# Editing a minibinder against the cyclin-dependent kinases regulatory subunit

The target is the cyclin-dependent kinases regulatory subunit, a small eukaryotic protein that associates with cell-cycle kinases.

Target sequence: MGQIQYSEKYFDDTYEYRHVVLPPEVAKLLPKNRLLSESEWRAIGVQQSRGWVHYAIHRPEPHIMLYRRPLNYQQNQEAAAAAAAQQMPAK

The starting binder is a helical miniprotein of 94 residues: SSEERILELYKKYKKEVLEFRKKKGLSKDFIHLFFGSASAMVLSKSKKELEEKVNKLKKYFVRKAGKDSPEKAKYAAELAELILNAMLEMFELQ

Modelled complex:
């Protein structure tokens, strides 16, 4: 049984990108010619941090899912979490 | 059909990219330059837009290879040119 494979991230000046390669048994769960929501791709077993968007269908090899999110997304989320923790209502 | 011809070219160029990066010592991650460029081909409305998107990806991969050596940066640029020409050829068929 194959495993879901996650690429290293790569970047342009707007987005960070990742490709996720599905094994055949997971790939058969993909709807044809339709982008999946976060809840949908989590439901088929893709496990990655928040903010990733299934933004395009790779028609020649549909089992390769194409993801992107805004540049520096995770860093910005970590900064927001740290700021929220510093604003705990007990003080 | 044009879809069948595009798929044949895709498979051919994917193989060529994999052979090139292996022969030139570029990391396995360079297949993602090919996949990202193919995504740009699907999303772009013109050859100019496709070239701009592929060139943005090229900059990242050339810089990444350049961290290893100037020689690998040159190979990455050559691979990016091969990929751009492949995507332009397939773009014309859609």
């Amino acid at each position: 049984m194959g495993q879901i494979q996650y690429s290293e991230k790569y970047f342009d000046d707007t987005y960070e990108y990742r490709h996720v390669v599905l094994p055949p048994e997971v790939a058969k769960l993909l709807p044809k010619n339709r982008l999946l929501s976060e809840s949908e791709w989590r439901a088929i077993g893709v496990q990655q941090s928040r903010g990733w968007v299934h933004y395009a269908i790779h028609r020649p090899e549909p089992h390769i899912m194409l993801y992107r999110r805004p540049l520096n997304y995770q860093q910005n989320q970590e900064a927001a979490a740290a700021a929220a923790a510093q604003q705990m209502p007990a003080k | 059909s044009s879809e069948e011809r595009i798929l044949e070219l895709y498979k051919k160029y994917k193989k060529e990219v994999l052979e090139f990066r292996k022969k030139k010592g570029l990391s396995k991650d360079f297949i993602h330059l090919f996949f990202g460029s193919a995504s740009a081909m699907v999303l772009s409305k013109s050859k100019k837009e496709l070239e701009e998107k592929v060139n943005k990806l090229k900059k990242y991969f050339v810089r990444k290879a350049g961290k290893d050596s100037p020689e690998k940066a040159k190979y990455a640029a050559e691979l990016a040119e091969l990929i751009l020409n492949a995507m332009l050829e397939m773009f014309e068929l859609q």

The site on the target spans strand residues Tyr17, His19, Ile64 and Leu66 and two loop stretches, Glu8 to Asp13 and Tyr55 to Glu61. Nothing here is measured in a lab: structures and effects alike come from computational prediction. Each variant is built from, and compared with, the best design so far, called the working design.

## F35Y/A38Y

With F35Y/A38Y in helix 2, the binder is predicted to bind far more tightly. The start has no reliably modelled placement, so its contacts are unknown. Now binder Tyr35 rests against target His19, His58 and Ile64, while binder Tyr38 covers target His58 and Pro60. The added hydroxyl at 35 may suit the polar histidines, and the new ring at 38 probably buries more surface, but their contributions cannot be separated. This variant becomes the working design.

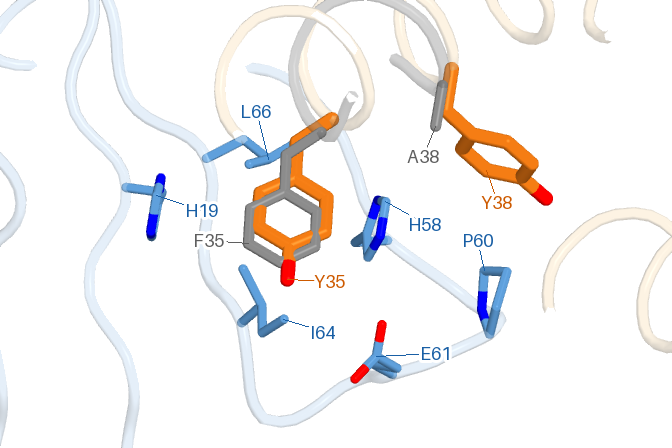
F35Y/A38Y near target His19, His58, Pro60 and Ile64, with old side chains gray, new ones orange and target residues blue. Dashes in these pictures mark polar contacts in a single prediction; some don't hold up in repeat predictions, and the text doesn't count them.

## E3R/S39Q

The E3R/S39Q variant is predicted to bind more weakly. Binder Glu3 grazes target Arg59, whereas arginine finds no lasting partner. Binder Ser39 hydrogen-bonds to target Tyr55; glutamine gives up that bond and extends to target Ala56 and Leu66, while binder Leu43 loses its contact with Tyr55. Charge repulsion or crowding could be responsible, and neither edit is kept.

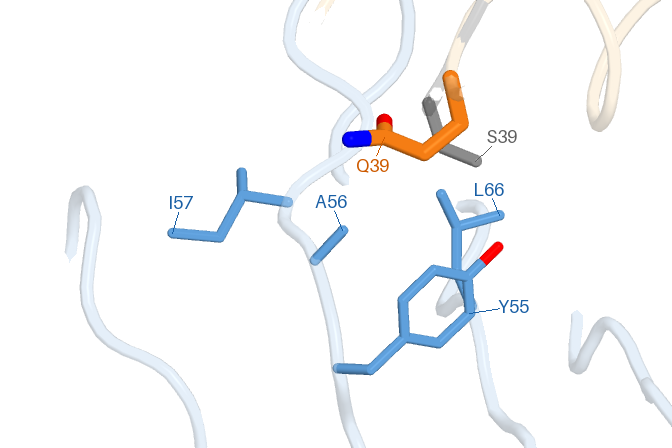
S39Q beside target Tyr55, Ala56 and Leu66.

## S39A/K56G

Combining S39A and K56G gives a design predicted to bind more tightly. Binder Ala39 still touches target Tyr55, without serine's hydrogen bond. In helix 3, removing Lys56 breaks a salt bridge to target Asp13, but binder Lys59 takes it over. A methyl group may suit the tyrosine ring better than a hydroxyl does, though neither edit is tested alone. Both join the working design.

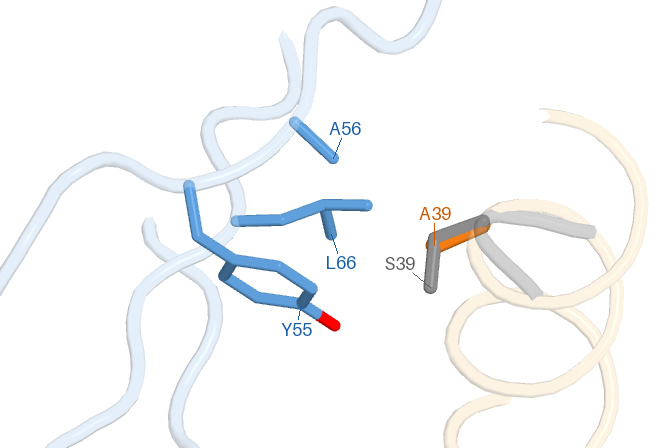
S39A beside target Tyr55, Ala56 and Leu66.

## A39L

After A39L, the design is predicted to bind far more weakly. Leucine reaches beyond target Tyr55 to Ala56 and Leu66, and binder Leu43 parts from Tyr55, just as in the glutamine variant. Extra contacts need not mean a better fit: a bulky side chain here probably wedges helix 2 out of position. Ala39 stays.

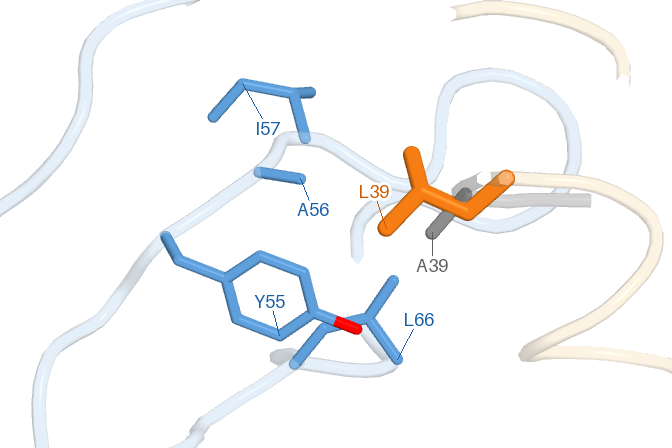
A39L with target Tyr55, Ala56, Ile57 and Leu66.

## H32G

The H32G variant is predicted to bind more tightly. Binder His32 lies against target Ser7, Tyr10 and His19. With its side chain gone, the backbone at binder Gly32 and Gly36 hydrogen-bonds to target Tyr10, and binder Asp29 meets target Glu8. Removing an awkwardly placed ring may let helix 2 settle against the target. Gly32 is carried forward.

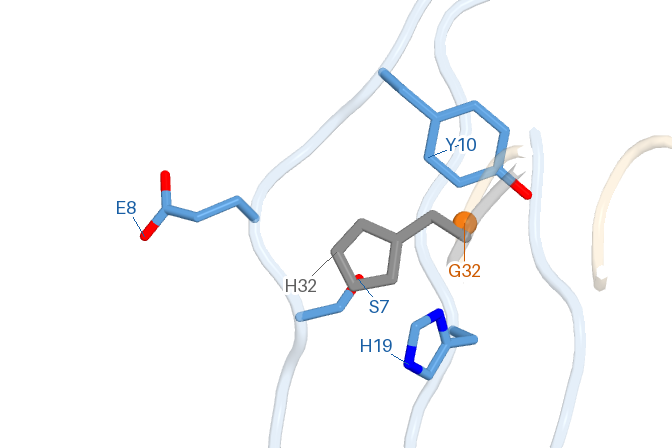
H32G among target Ser7, Glu8, Tyr10 and His19.

## G32M

G32M leaves predicted binding about the same. Methionine lies along target Ser7, Glu8 and Tyr10, while the backbone hydrogen bonds to that tyrosine and binder Asp29's contact disappear. The new packing may offset those losses, which suggests that histidine's drawback is its shape or chemistry more than its size. The working design keeps Gly32.

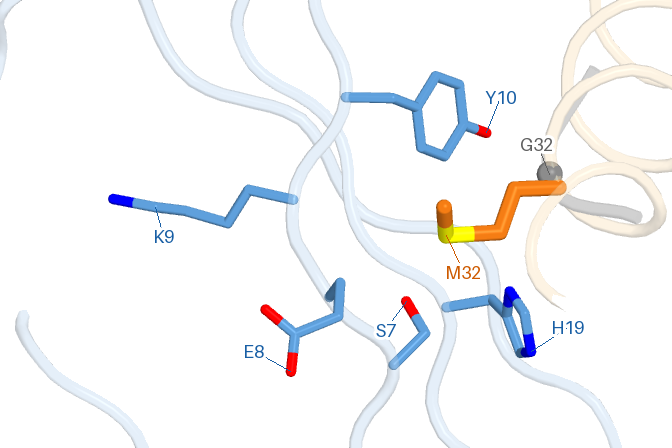
G32M near target Ser7, Glu8 and Tyr10.

## L7N/I31L

With L7N/I31L, the binder is predicted to bind about as tightly as before. Leu7 in helix 1 sits against target Pro60, which asparagine only brushes. Binder Ile31 has a marginal contact with target His19 that leucine does not maintain, and binder Gly36 loses its hydrogen bond. These contacts appear dispensable here, and neither edit is adopted.

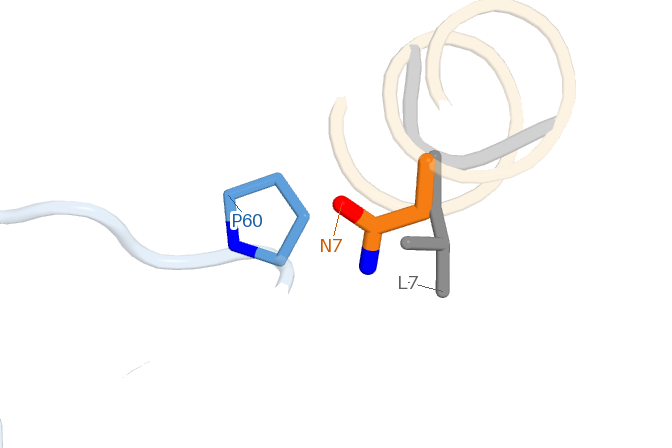
L7N next to target Pro60.

## A39I

A39I yields a variant predicted to bind more weakly. Where alanine meets only target Tyr55, isoleucine also reaches Ala56 and Leu66. Binder Tyr35 loses target His58, binder Leu43 loses target Tyr55, and binder Gly36 no longer hydrogen-bonds to target Tyr10. Losses on both sides of the edit suggest that the branched side chain disturbs the seating of the helix. Alanine is retained.

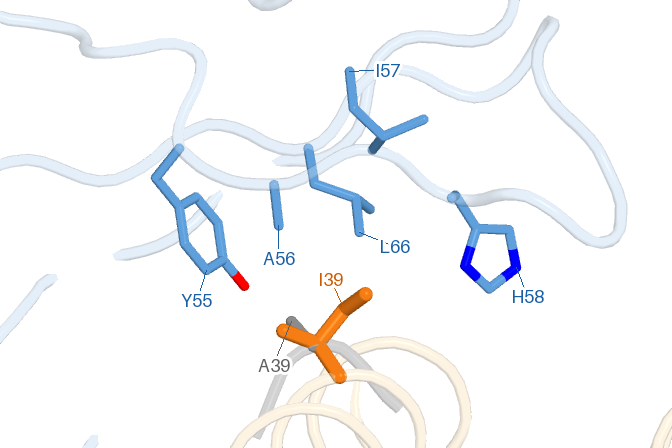
A39I with target Tyr55, Ala56, His58 and Leu66.

## R21I/V54I

Predicted binding is essentially unchanged by R21I/V54I. Neither position, in binder helices 1 and 3 respectively, makes a persistent contact with the target before or after, so the added hydrophobic surface has no evident partner there. The working design stays as it is.

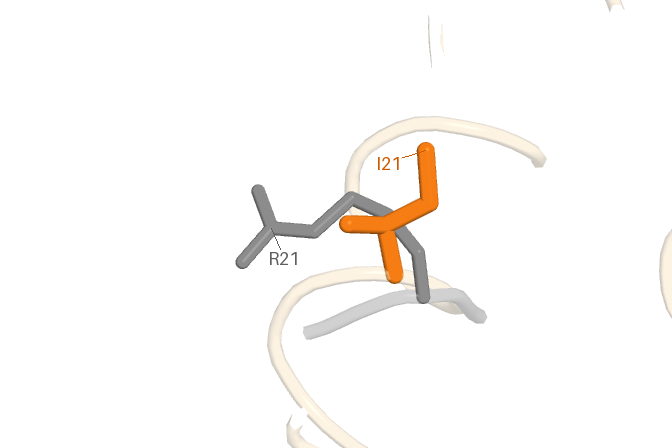
R21I, with no target residue near enough to draw.

## G32K/G56K

The G32K/G56K variant is predicted to bind on a par with the working design. Binder Lys32 runs along target Glu8 and Tyr10 and hydrogen-bonds to the Glu8 backbone, while the binder's backbone bonds to target Tyr10 are lost. Binder Lys56 reclaims target Asp13 from binder Lys59. Both changes look like exchanges of comparable interactions, and neither is kept.

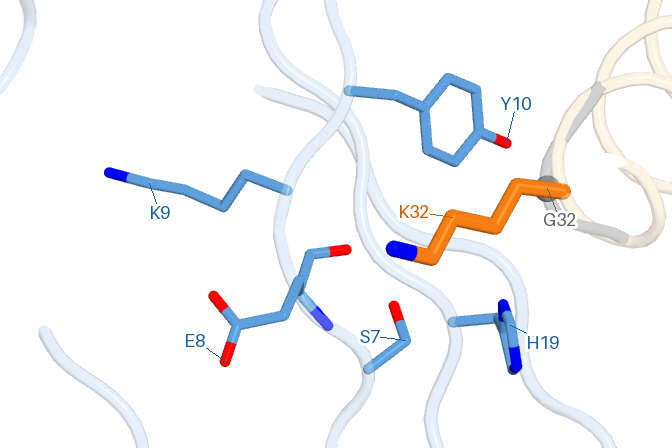
G32K near target Glu8, Lys9 and Tyr10.

## E3K

E3K makes no appreciable difference to predicted binding. In the working design, Glu3 forms a salt bridge with target Arg59, whereas lysine has no stable contact. Exposed salt bridges often contribute little because water competes for both charges, which may explain why the reversal is tolerated. Glu3 remains.

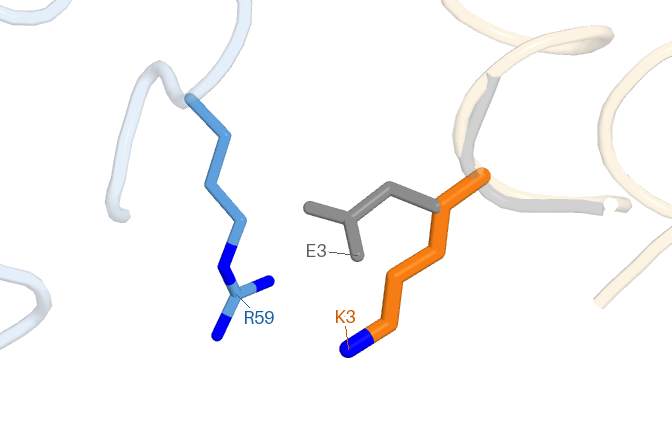
E3K next to target Arg59.

## K59R

With K59R, predicted binding holds about level. Arginine preserves the salt bridge that binder Lys59 makes with target Asp13, so either positive side chain seems to serve. The working design keeps lysine.

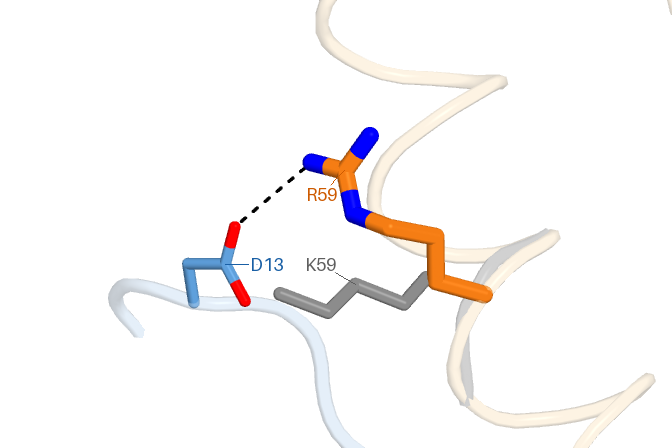
K59R next to target Asp13.

## L33F/G56K

Pairing L33F with G56K gives much the same predicted binding. Binder position 33 does not engage the target as leucine or phenylalanine. Binder Lys56 again replaces Lys59 as the partner of target Asp13. This hints that S39A drives the gain from S39A/K56G, although lysine is never restored alone. Neither edit is carried forward.

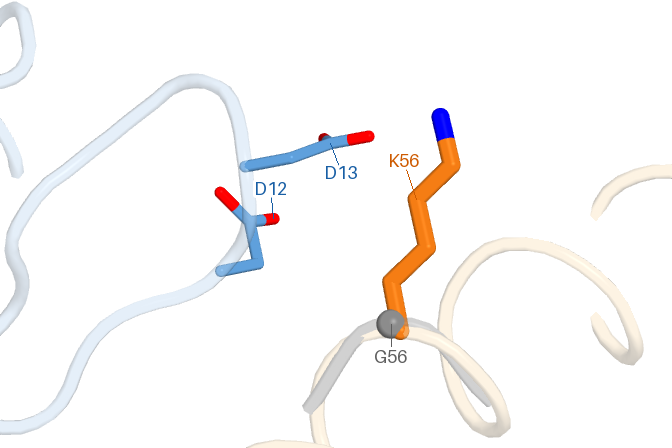
G56K beside target Asp12 and Asp13.

## L7A/D29G

The L7A/D29G variant is predicted to bind about as well as the working design. Shortening binder Leu7 removes its contact with target Pro60, and glycine in place of binder Asp29 only skims target Glu8. Both side chains therefore seem secondary, and the working design is unchanged.

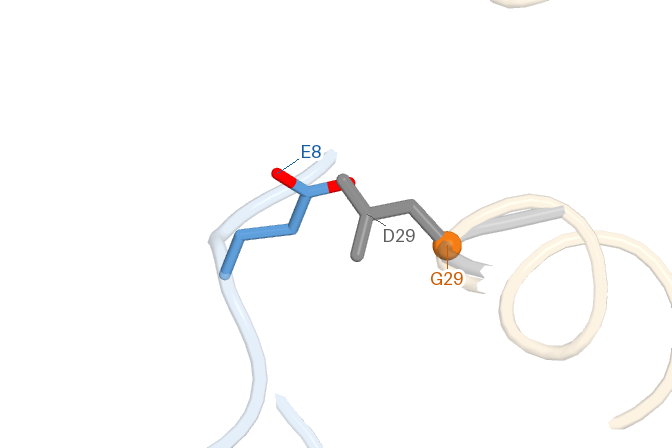
D29G next to target Glu8.

## A39L alongside Gly32

A39L, now in a binder carrying Gly32, is again predicted to bind far more weakly. Leucine adds target Ala56 to alanine's Tyr55 contact, but binder Tyr35, Gly36 and Leu43 lose the same contacts as with isoleucine. Removing the side chain at 32 apparently makes no room at 39, so Ala39 stays.

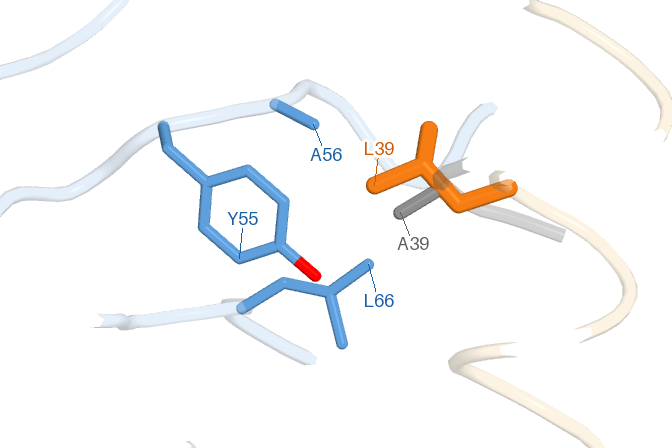
A39L beside target Tyr55, Ala56 and Leu66.

## L43W/Y60M

With L43W/Y60M, the design is predicted to bind more weakly. Tryptophan loses binder Leu43's contact with target Tyr55 and scarcely reaches target Ala56. Methionine still meets target Tyr10 and Phe11, but without the aromatic ring of binder Tyr60. Binder Tyr35 also leaves target His58, and binder Gly36 loses its hydrogen bond. Either edit could be the cause, and both are dropped.

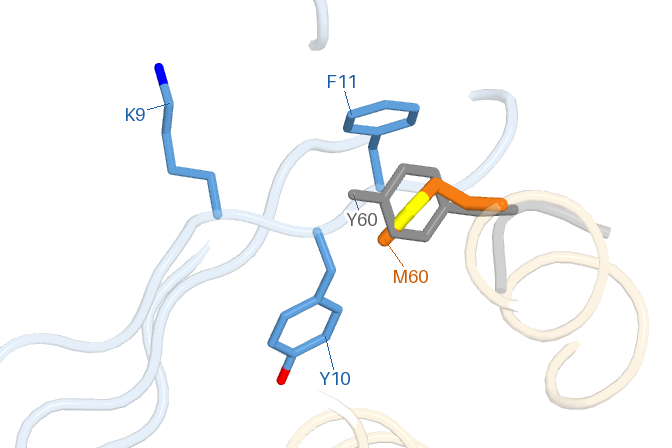
Y60M near target Lys9, Tyr10 and Phe11.

## The resulting design

The best design of the series carries H32G/F35Y/A38Y/S39A/K56G. It has a confidently modelled interface and is predicted to bind far more tightly than the start.

Final sequence: SSEERILELYKKYKKEVLEFRKKKGLSKDFIGLFYGSYAAMVLSKSKKELEEKVNGLKKYFVRKAGKDSPEKAKYAAELAELILNAMLEMFELQ

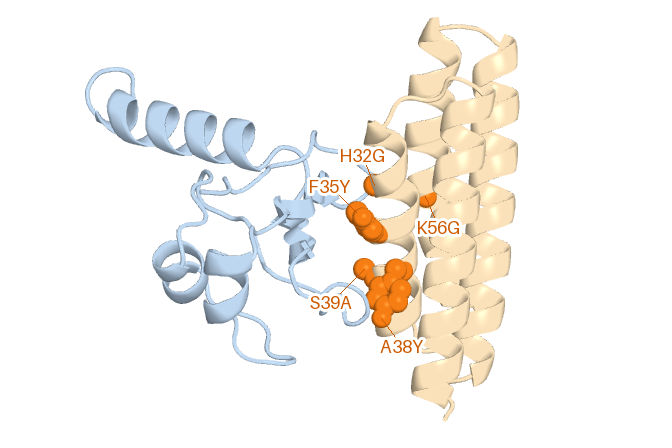
The whole final complex, with the target pale blue, the binder pale orange and side chains that differ from the start as orange spheres.

## What this target wants from a binder

The predictions favor a closely seated helix 2 that combines aromatic and small side chains. Tyrosines at 35 and 38, tested only as a pair, cover target His19, His58, Pro60 and Ile64. Alanine at 39 and leucine at 43 fit against target Tyr55. At 32, glycine is favored over histidine, though flexible methionine or lysine is tolerated.

The other helices flank this core. Binder Leu57, Tyr60 and Phe61 gather hydrophobic surface around target Tyr10, while the binder's own Tyr10 and Lys14 make polar contacts with target Glu61, though none of these is tested alone. Target Asp13 accepts a positive partner from binder position 56 or 59, and positions 3, 7 and 29 appear forgiving.

Above all, the predictions favor avoiding bulk at binder position 39, where larger side chains gain contacts while their neighbors lose them. They also disfavor combining tryptophan at 43 with methionine at 60, and show no benefit from the edits tried away from the interface.